Substitutions in a nanobody directed at a fungal thioesterase domain-containing protein

Target, a fungal thioesterase domain-containing protein: MPRLVFLVQNRLGSVHGGLLATVVDMGGSLALASKGLFATGVSTDINISYISGAKQNEIISVDARCDKLGKTLAFTSVEMTCNGKLVALGRHNKFVAQAYSHPENEIGKK

Starting nanobody (VHH), numbered sequentially along the chain: QVQLQESGGGLVQAGGSLRLSCAASGSNVSGAYMGWYRQAPGKQREFVAISHQGLDMYAGSVKGRFTISRDNAKNTVYLQMNSLEPEDTAVYYCNVRTPYGDYWGQGTQVTVSA

Modelled complex:
Amino acid sequence: MPRLVFLVQNRLGSVHGGLLATVVDMGGSLALASKGLFATGVSTDINISYISGAKQNEIISVDARCDKLGKTLAFTSVEMTCNGKLVALGRHNKFVAQAYSHPENEIGKK
Amino acid sequence: QVQLQESGGGLVQAGGSLRLSCAASGSNVSGAYMGWYRQAPGKQREFVAISHQGLDMYAGSVKGRFTISRDNAKNTVYLQMNSLEPEDTAVYYCNVRTPYGDYWGQGTQVTVSA
Repeated sequence: MPRLVFLVQNRLGSVHGGLLATVVDMGGSLALASKGLFATGVSTDINISYISGAKQNEIISVDARCDKLGKTLAFTSVEMTCNGKLVALGRHNKFVAQAYSHPENEIGKK
Repeated sequence: QVQLQESGGGLVQAGGSLRLSCAASGSNVSGAYMGWYRQAPGKQREFVAISHQGLDMYAGSVKGRFTISRDNAKNTVYLQMNSLEPEDTAVYYCNVRTPYGDYWGQGTQVTVSA
């Protein structure tokens, strides 16, 4: 399964729910970009399970996966860990039907 | 609506440094996702780094060597690239994502010679 692992550095105070939501939002979009879908699709669902906290300046490792890329809908999963501990789990689904025709997208071009 | 101008690319020897800049015009982008992708010849465009509201996100291959930063007063995002390797050779694209759309620069070439 295609997946993207990346690192998040939080320069703000304590890790809060909005920060984790941002990571799930971006992680899902980046997982789709790893398959060549770089242009805007719109989110249909973002779901986050908050497992444990992380402190300021800790590095969060993000594992984002494209679980399915269909013609109309895309489904992604995001796992966040810090120092080996699970911080959050996310799901990010997008409506992608119109994105395939966007000139910046590479899917199907090579 | 948003126009992006990259600068700072060039030729550098391995181990060297470059600083890329991307100036946004047309709209205030302080709340947007701003960042960098790159595309090497024959490869798919890949994520490098993105900054949003105090969060900096890095591809694993560049973490520790590249630093993204923003100057919101100038609507500008920077990529400081240190310890450059030949594998970093690519066209680097600035990207801004807003609620109104995704915007891309024309790209700036970075070439790292052995």

All structures and effects on binding described here are computational predictions, not measurements.

1. Ser30Asp leaves predicted binding unchanged. Neither serine nor aspartate makes a lasting contact with the target from this CDR1 position, so the added charge has no evident partner. The starting nanobody remains the parent sequence.

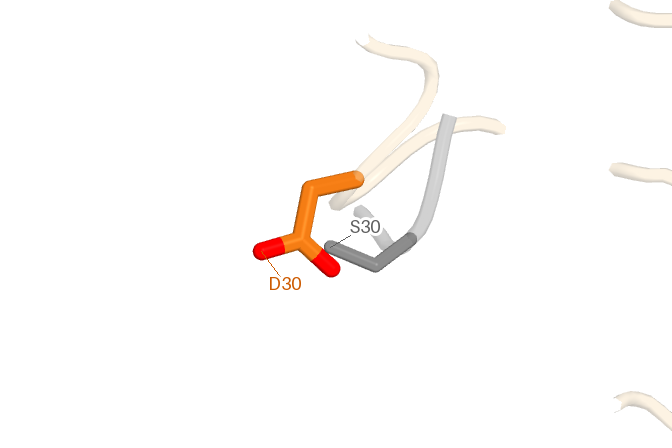
Ser30Asp, with no target residue near enough to draw; in the close-ups the old side chain is gray, the new one orange and target residues blue. In every panel, a dashed line is a polar contact in that particular model; the description keeps to bonds found in a majority of the models.

2. Tyr33Phe is predicted to be harmless. In CDR1, the tyrosine lies against Thr22 and Met26 of a target helix and hydrogen-bonds to target Asp25. Phenylalanine keeps the packing but has no hydroxyl for the bond, which therefore appears dispensable. The parent sequence is retained.

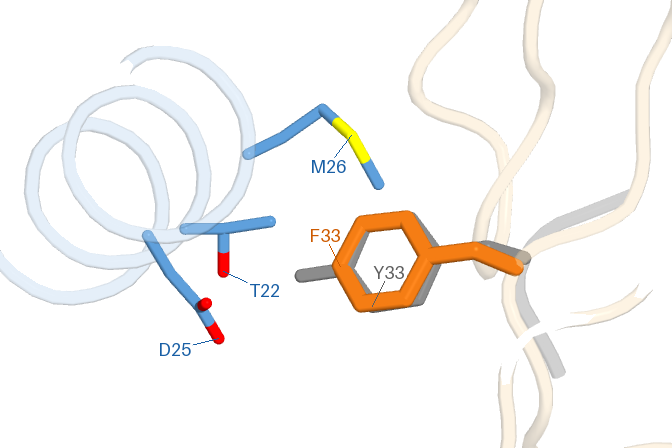
Tyr33Phe with target Thr22, Asp25 and Met26.

3. Ile50Thr/Ala59Ile, both in CDR2, ranks level with the parent sequence. The smaller threonine still meets target Met26, while Ile59 reaches target Leu4 where the alanine only grazed target Phe6. The substitutions may each be neutral or may offset one another, and neither is carried forward.

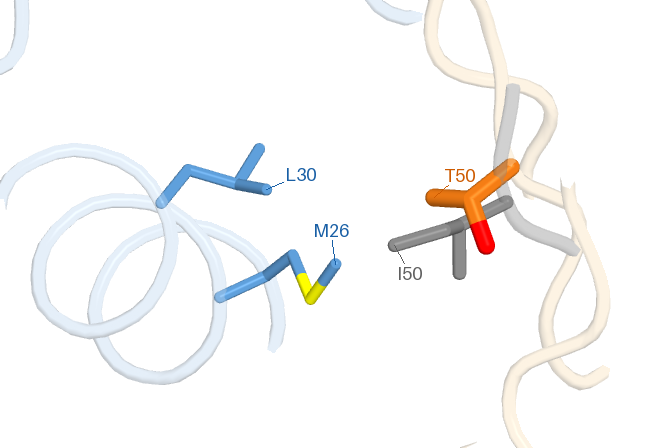
Ile50Thr with target Met26 and Leu30.

4. Leu55Met/Asp56Thr reduces predicted binding. In the parent CDR2, Leu55 rests against target Asn10, Leu19 and Thr22, and Asp56 forms a backbone hydrogen bond with target Gln9 and a salt bridge with target Arg11. The candidate cannot be placed on the target with confidence, so its contacts cannot be read and neither substitution can be singled out. Both are discarded.

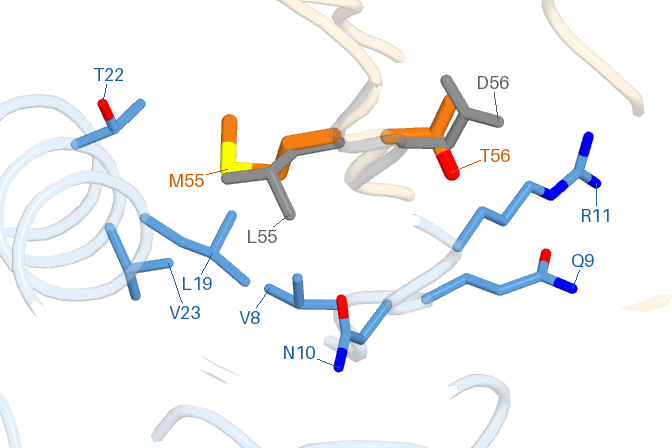
Leu55Met/Asp56Thr with target Val8, Gln9, Asn10, Arg11, Leu19, Thr22 and Val23.

5. Asp56Phe/Tyr58Gly is disfavored by the calculation and is not kept. Both CDR2 positions preserve their backbone hydrogen bonds to a target strand, at Gln9 and Leu7 respectively. Phe56 still lies against target Arg11 but cannot form the salt bridge. Nearby, nanobody Gly54 loses its backbone bond to Arg11, and Leu55 loses contact with target Asn10. A flexible glycine may loosen this paired segment, although the two substitutions are not tested apart.

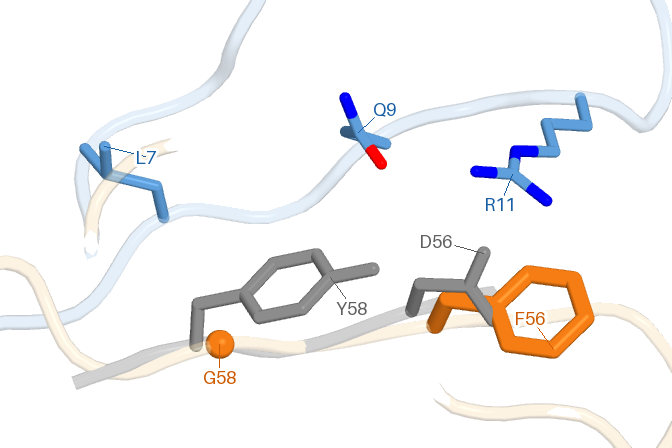
Asp56Phe/Tyr58Gly with target Leu7, Gln9 and Arg11.

6. Gly54Leu/Tyr58Leu has no net effect on predicted binding. These CDR2 positions bond through their backbones to target Arg11 and Leu7, respectively, both before and after the change. Neither leucine adds a side-chain contact, which is consistent with the result, and the parent sequence stands.

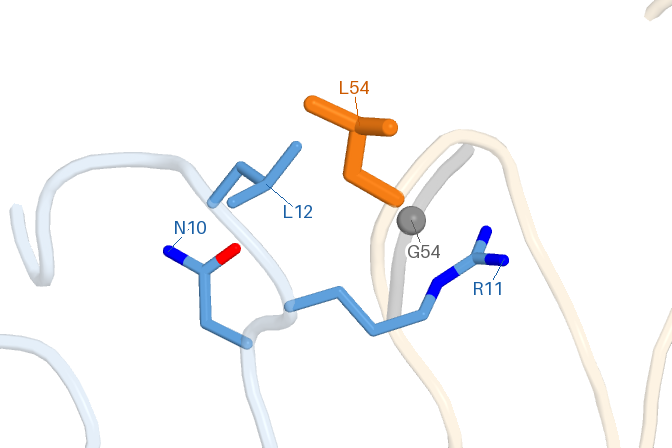
Gly54Leu with target Asn10, Arg11 and Leu12.

7. With Ala59Asp, the candidate ranks about the same as the parent sequence and is not adopted. The alanine brushes target Phe6, and the aspartate only brushes Val5 and Phe6, suggesting a peripheral position that tolerates charge. The salt bridge from nanobody Arg97 to target Asp25 disappears without apparent cost.

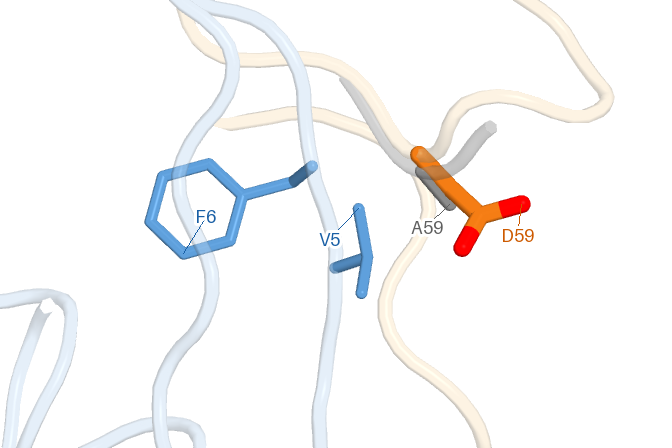
Ala59Asp with target Val5 and Phe6.

8. Asp56Thr alone is predicted to be harmful. The aspartate's backbone bond to target Gln9 is lost, along with its packing and salt bridge with target Arg11, and the threonine makes only a glancing contact with target Val8. Nanobody Gly54 also loses its backbone bond to Arg11. Threonine thus seems to disturb the pairing of CDR2 with the target, beyond removing a charge, and may account for part of the result for candidate 4. Asp56 is retained.

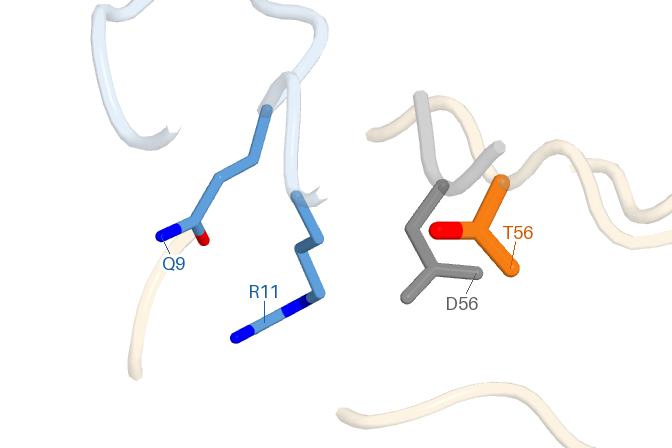
Asp56Thr with target Gln9 and Arg11.

9. Gly54Gln improves predicted binding. Glycine offers only a backbone hydrogen bond to Arg11, in the loop that follows the target strand. Glutamine keeps that bond, packs against target Asn10, Leu12 and Leu19, and hydrogen-bonds to Asn10 and the Leu12 backbone. The backbone of nanobody Gln53 also gains a bond to Arg11. A long side chain with an amide tip plausibly suits this unfilled site, which has both polar and nonpolar groups. This candidate becomes the parent sequence.

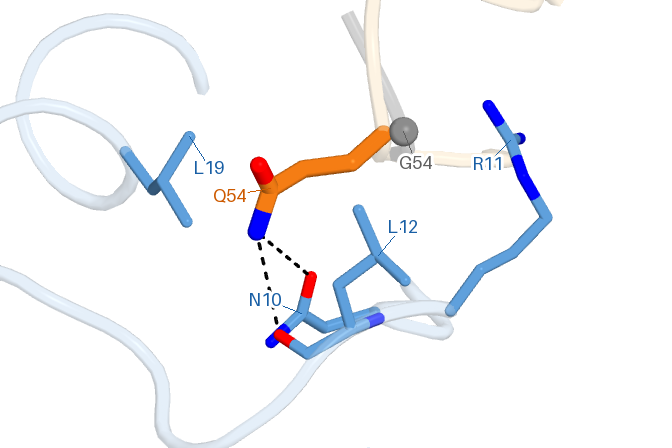
Gly54Gln with target Asn10, Arg11, Leu12 and Leu19.

10. Tyr33Glu/His52Ser ranks lower, and the parent sequence is kept. Glu33 touches target Met26 but lacks the tyrosine's contacts with Thr22 and Asp25. In CDR2, Ser52 gives up the histidine's packing on target Thr22 and bonds through its backbone to target Arg11. Nanobody Gln54 loses its bonds to target Asn10 and Leu12, and Leu55 its contact with Asn10. A carboxylate near target Asp25 and thinner coverage of the helix are both possible causes.

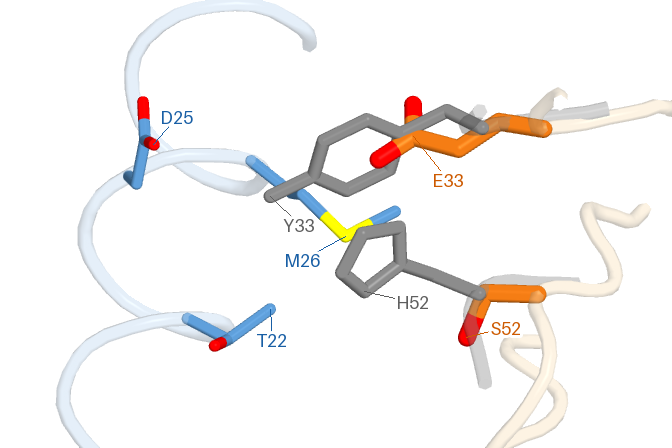
Tyr33Glu/His52Ser with target Thr22, Asp25 and Met26.

11. Tyr33Arg/Met57Tyr is favored by the calculation, and both substitutions enter the parent sequence. Arg33 packs on target Met26, without the former contacts to Thr22 and Asp25. In CDR2, Tyr57 meets the same target residues as the methionine: Phe6, Val8 and Met26. Nanobody His52 shifts from target Thr22 to Met26, and Arg97 trades a hydrogen bond to target Ser29 for one to the Phe38 backbone. The aromatic ring may fill the hydrophobic patch between strand and helix more fully, and arginine may suit the nearby acidic Asp25, but neither can be credited individually.

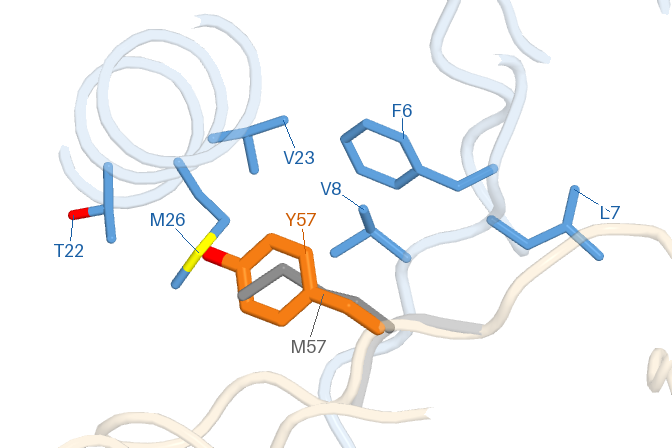
Met57Tyr with target Phe6, Leu7, Val8, Thr22, Val23 and Met26.

12. Arg97Glu, a charge reversal in CDR3, leaves predicted binding unchanged. The arginine's hydrogen bond to the backbone of target Phe38 is lost, and glutamate finds no stable partner on the target. Nanobody Arg33 gains a salt bridge with target Asp25, while His52 leaves target Met26. Either these changes balance or position 97 contributes little. The substitution is not carried forward.

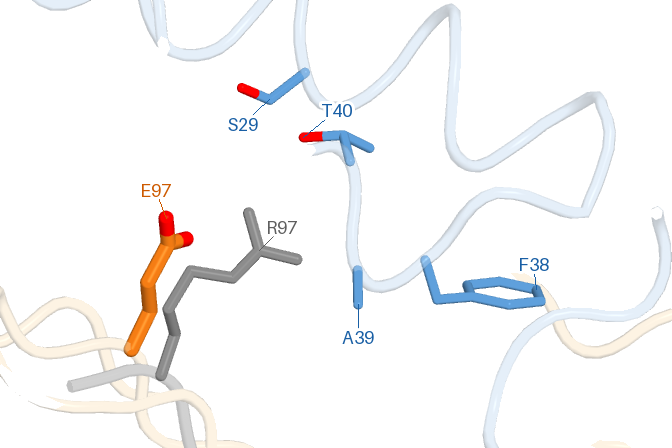
Arg97Glu with target Ser29, Phe38, Ala39 and Thr40.

13. Leu55Ile is neither favored nor disfavored. The leucine spans target Val8, Asn10, Leu19 and Thr22, whereas isoleucine reaches only the latter two, on the helix. Nanobody Gln54 loses its packing on Asn10 and Leu19, but framework Gly60 gains a backbone bond to target Val5. A branched hydrophobic residue of either shape appears adequate, and Leu55 stays.

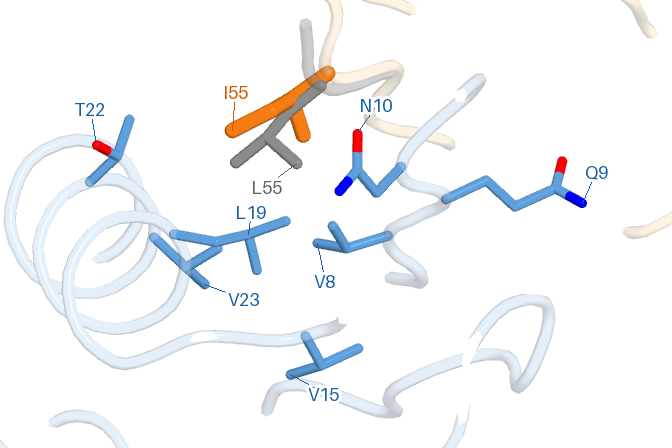
Leu55Ile with target Val8, Gln9, Asn10, Val15, Leu19, Thr22 and Val23.

14. Asp56Trp is predicted to be harmless, though it is not adopted. Tryptophan forfeits the salt bridge with target Arg11 but keeps the backbone bond to Gln9 and packs against both residues. Elsewhere, framework Arg45 gains a salt bridge with target Glu104, while nanobody His52 and Gln54 lose packing on target Met26 and Asn10, respectively. The negative charge is evidently replaceable here, perhaps because a broad ring can lie along the arginine. The contrast with threonine suggests that preserving the backbone pairing matters more.

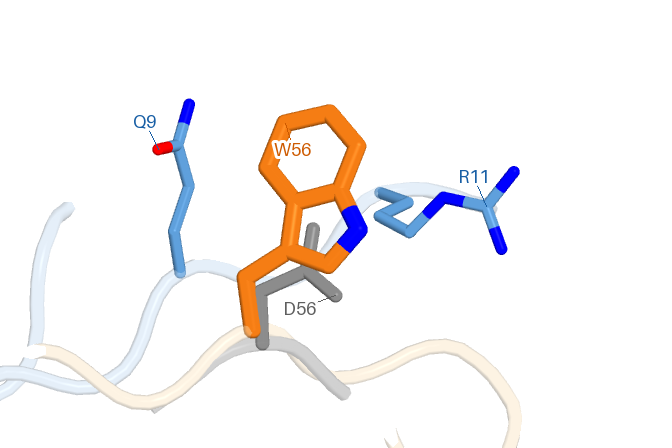
Asp56Trp with target Gln9 and Arg11.

15. Tyr58Ile ranks higher and is taken into the parent sequence. Both residues make the same backbone hydrogen bond to target Leu7, so the gains appear elsewhere. Nanobody Gly60 bonds to the backbone of target Val5, and Ser51 and the Leu55 backbone bond to target Arg11. Isoleucine is β-branched and favors an extended backbone, which may steady CDR2 along the target strand. This inference fits the lack of benefit with glycine or leucine here, although each of those came with a second substitution.

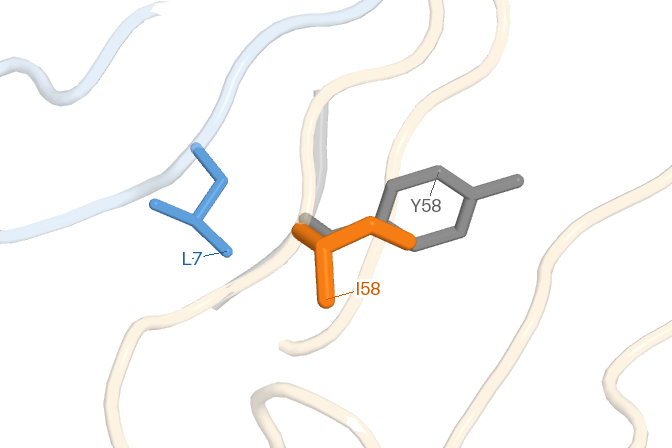
Tyr58Ile with target Leu7.

16. For Gln54Leu, predicted binding is unchanged. Leucine keeps the backbone bond to target Arg11 and the packing on Leu12, but not the glutamine's contacts with Asn10 and Leu19. Nanobody Ser51, Gln53 and Leu55 lose their bonds to Arg11, while the Ile68 backbone gains one. The contacts do not explain why these losses cost so little, but the amide is apparently not essential in this background. Gln54 is retained.

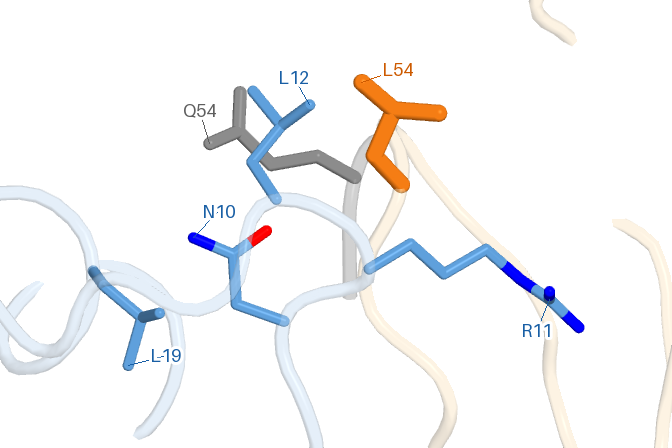
Gln54Leu with target Asn10, Arg11, Leu12 and Leu19.

17. His52Glu reduces predicted binding and is discarded. The histidine ring packs on target Met26, which glutamate scarcely reaches. Lost packing is a likely cause, perhaps compounded by a negative charge near a helix that carries target Asp25. Candidate 10, with serine at this position, also lost the histidine's contact with the helix and ranked lower.

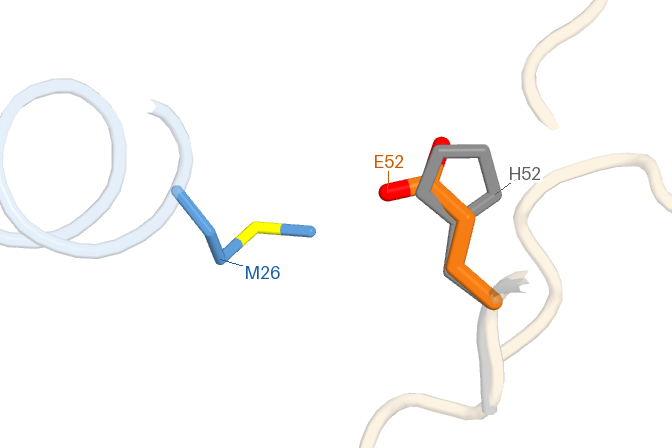
His52Glu with target Met26.

The best design overall is candidate 15, which carries Tyr33Arg/Gly54Gln/Met57Tyr/Tyr58Ile. It ranks far higher than the starting nanobody, and its interface is predicted with confidence.

Final nanobody: QVQLQESGGGLVQAGGSLRLSCAASGSNVSGARMGWYRQAPGKQREFVAISHQQLDYIAGSVKGRFTISRDNAKNTVYLQMNSLEPEDTAVYYCNVRTPYGDYWGQGTQVTVSA

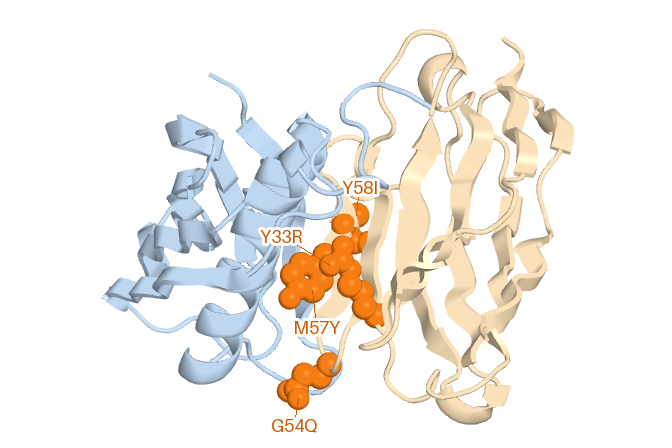
The whole final complex, with the target in pale blue, the nanobody in pale orange and the side chains that differ from the start as orange spheres.

Against this target, the predictions favor a CDR2 that runs alongside the exposed strand and its following loop, with nanobody positions 54, 56, 58 and 60 bonded backbone to backbone with target Arg11, Gln9, Leu7 and Val5. Strand-forming isoleucine is favored at 58. At 54, glutamine is preferred to glycine, and leucine serves about as well once the other substitutions are present. Position 56 accepts aspartate or tryptophan against target Arg11.

The modelled interface also calls for coverage of the hydrophobic surface between strand and helix. Leucine or isoleucine suits nanobody position 55, against target Leu19 and Thr22. Nanobody Arg33, Ile50, His52 and Tyr57 gather around target Met26, with Arg33 and Tyr57 favored as a pair. From the framework, Phe47 covers target Leu4, Phe6 and Leu30, and Arg45 and Trp104 meet target Phe38, although these positions are not varied. Nanobody positions 30, 59 and 97 tolerate an acidic residue without gaining from it.

The calculation disfavors threonine at nanobody position 56, glutamate at 52, and the combinations Tyr33Glu/His52Ser and Asp56Phe/Tyr58Gly. Losing a single salt bridge or side-chain hydrogen bond is often harmless, so the predictions give priority to keeping CDR2 paired with the target strand and packed against the helix.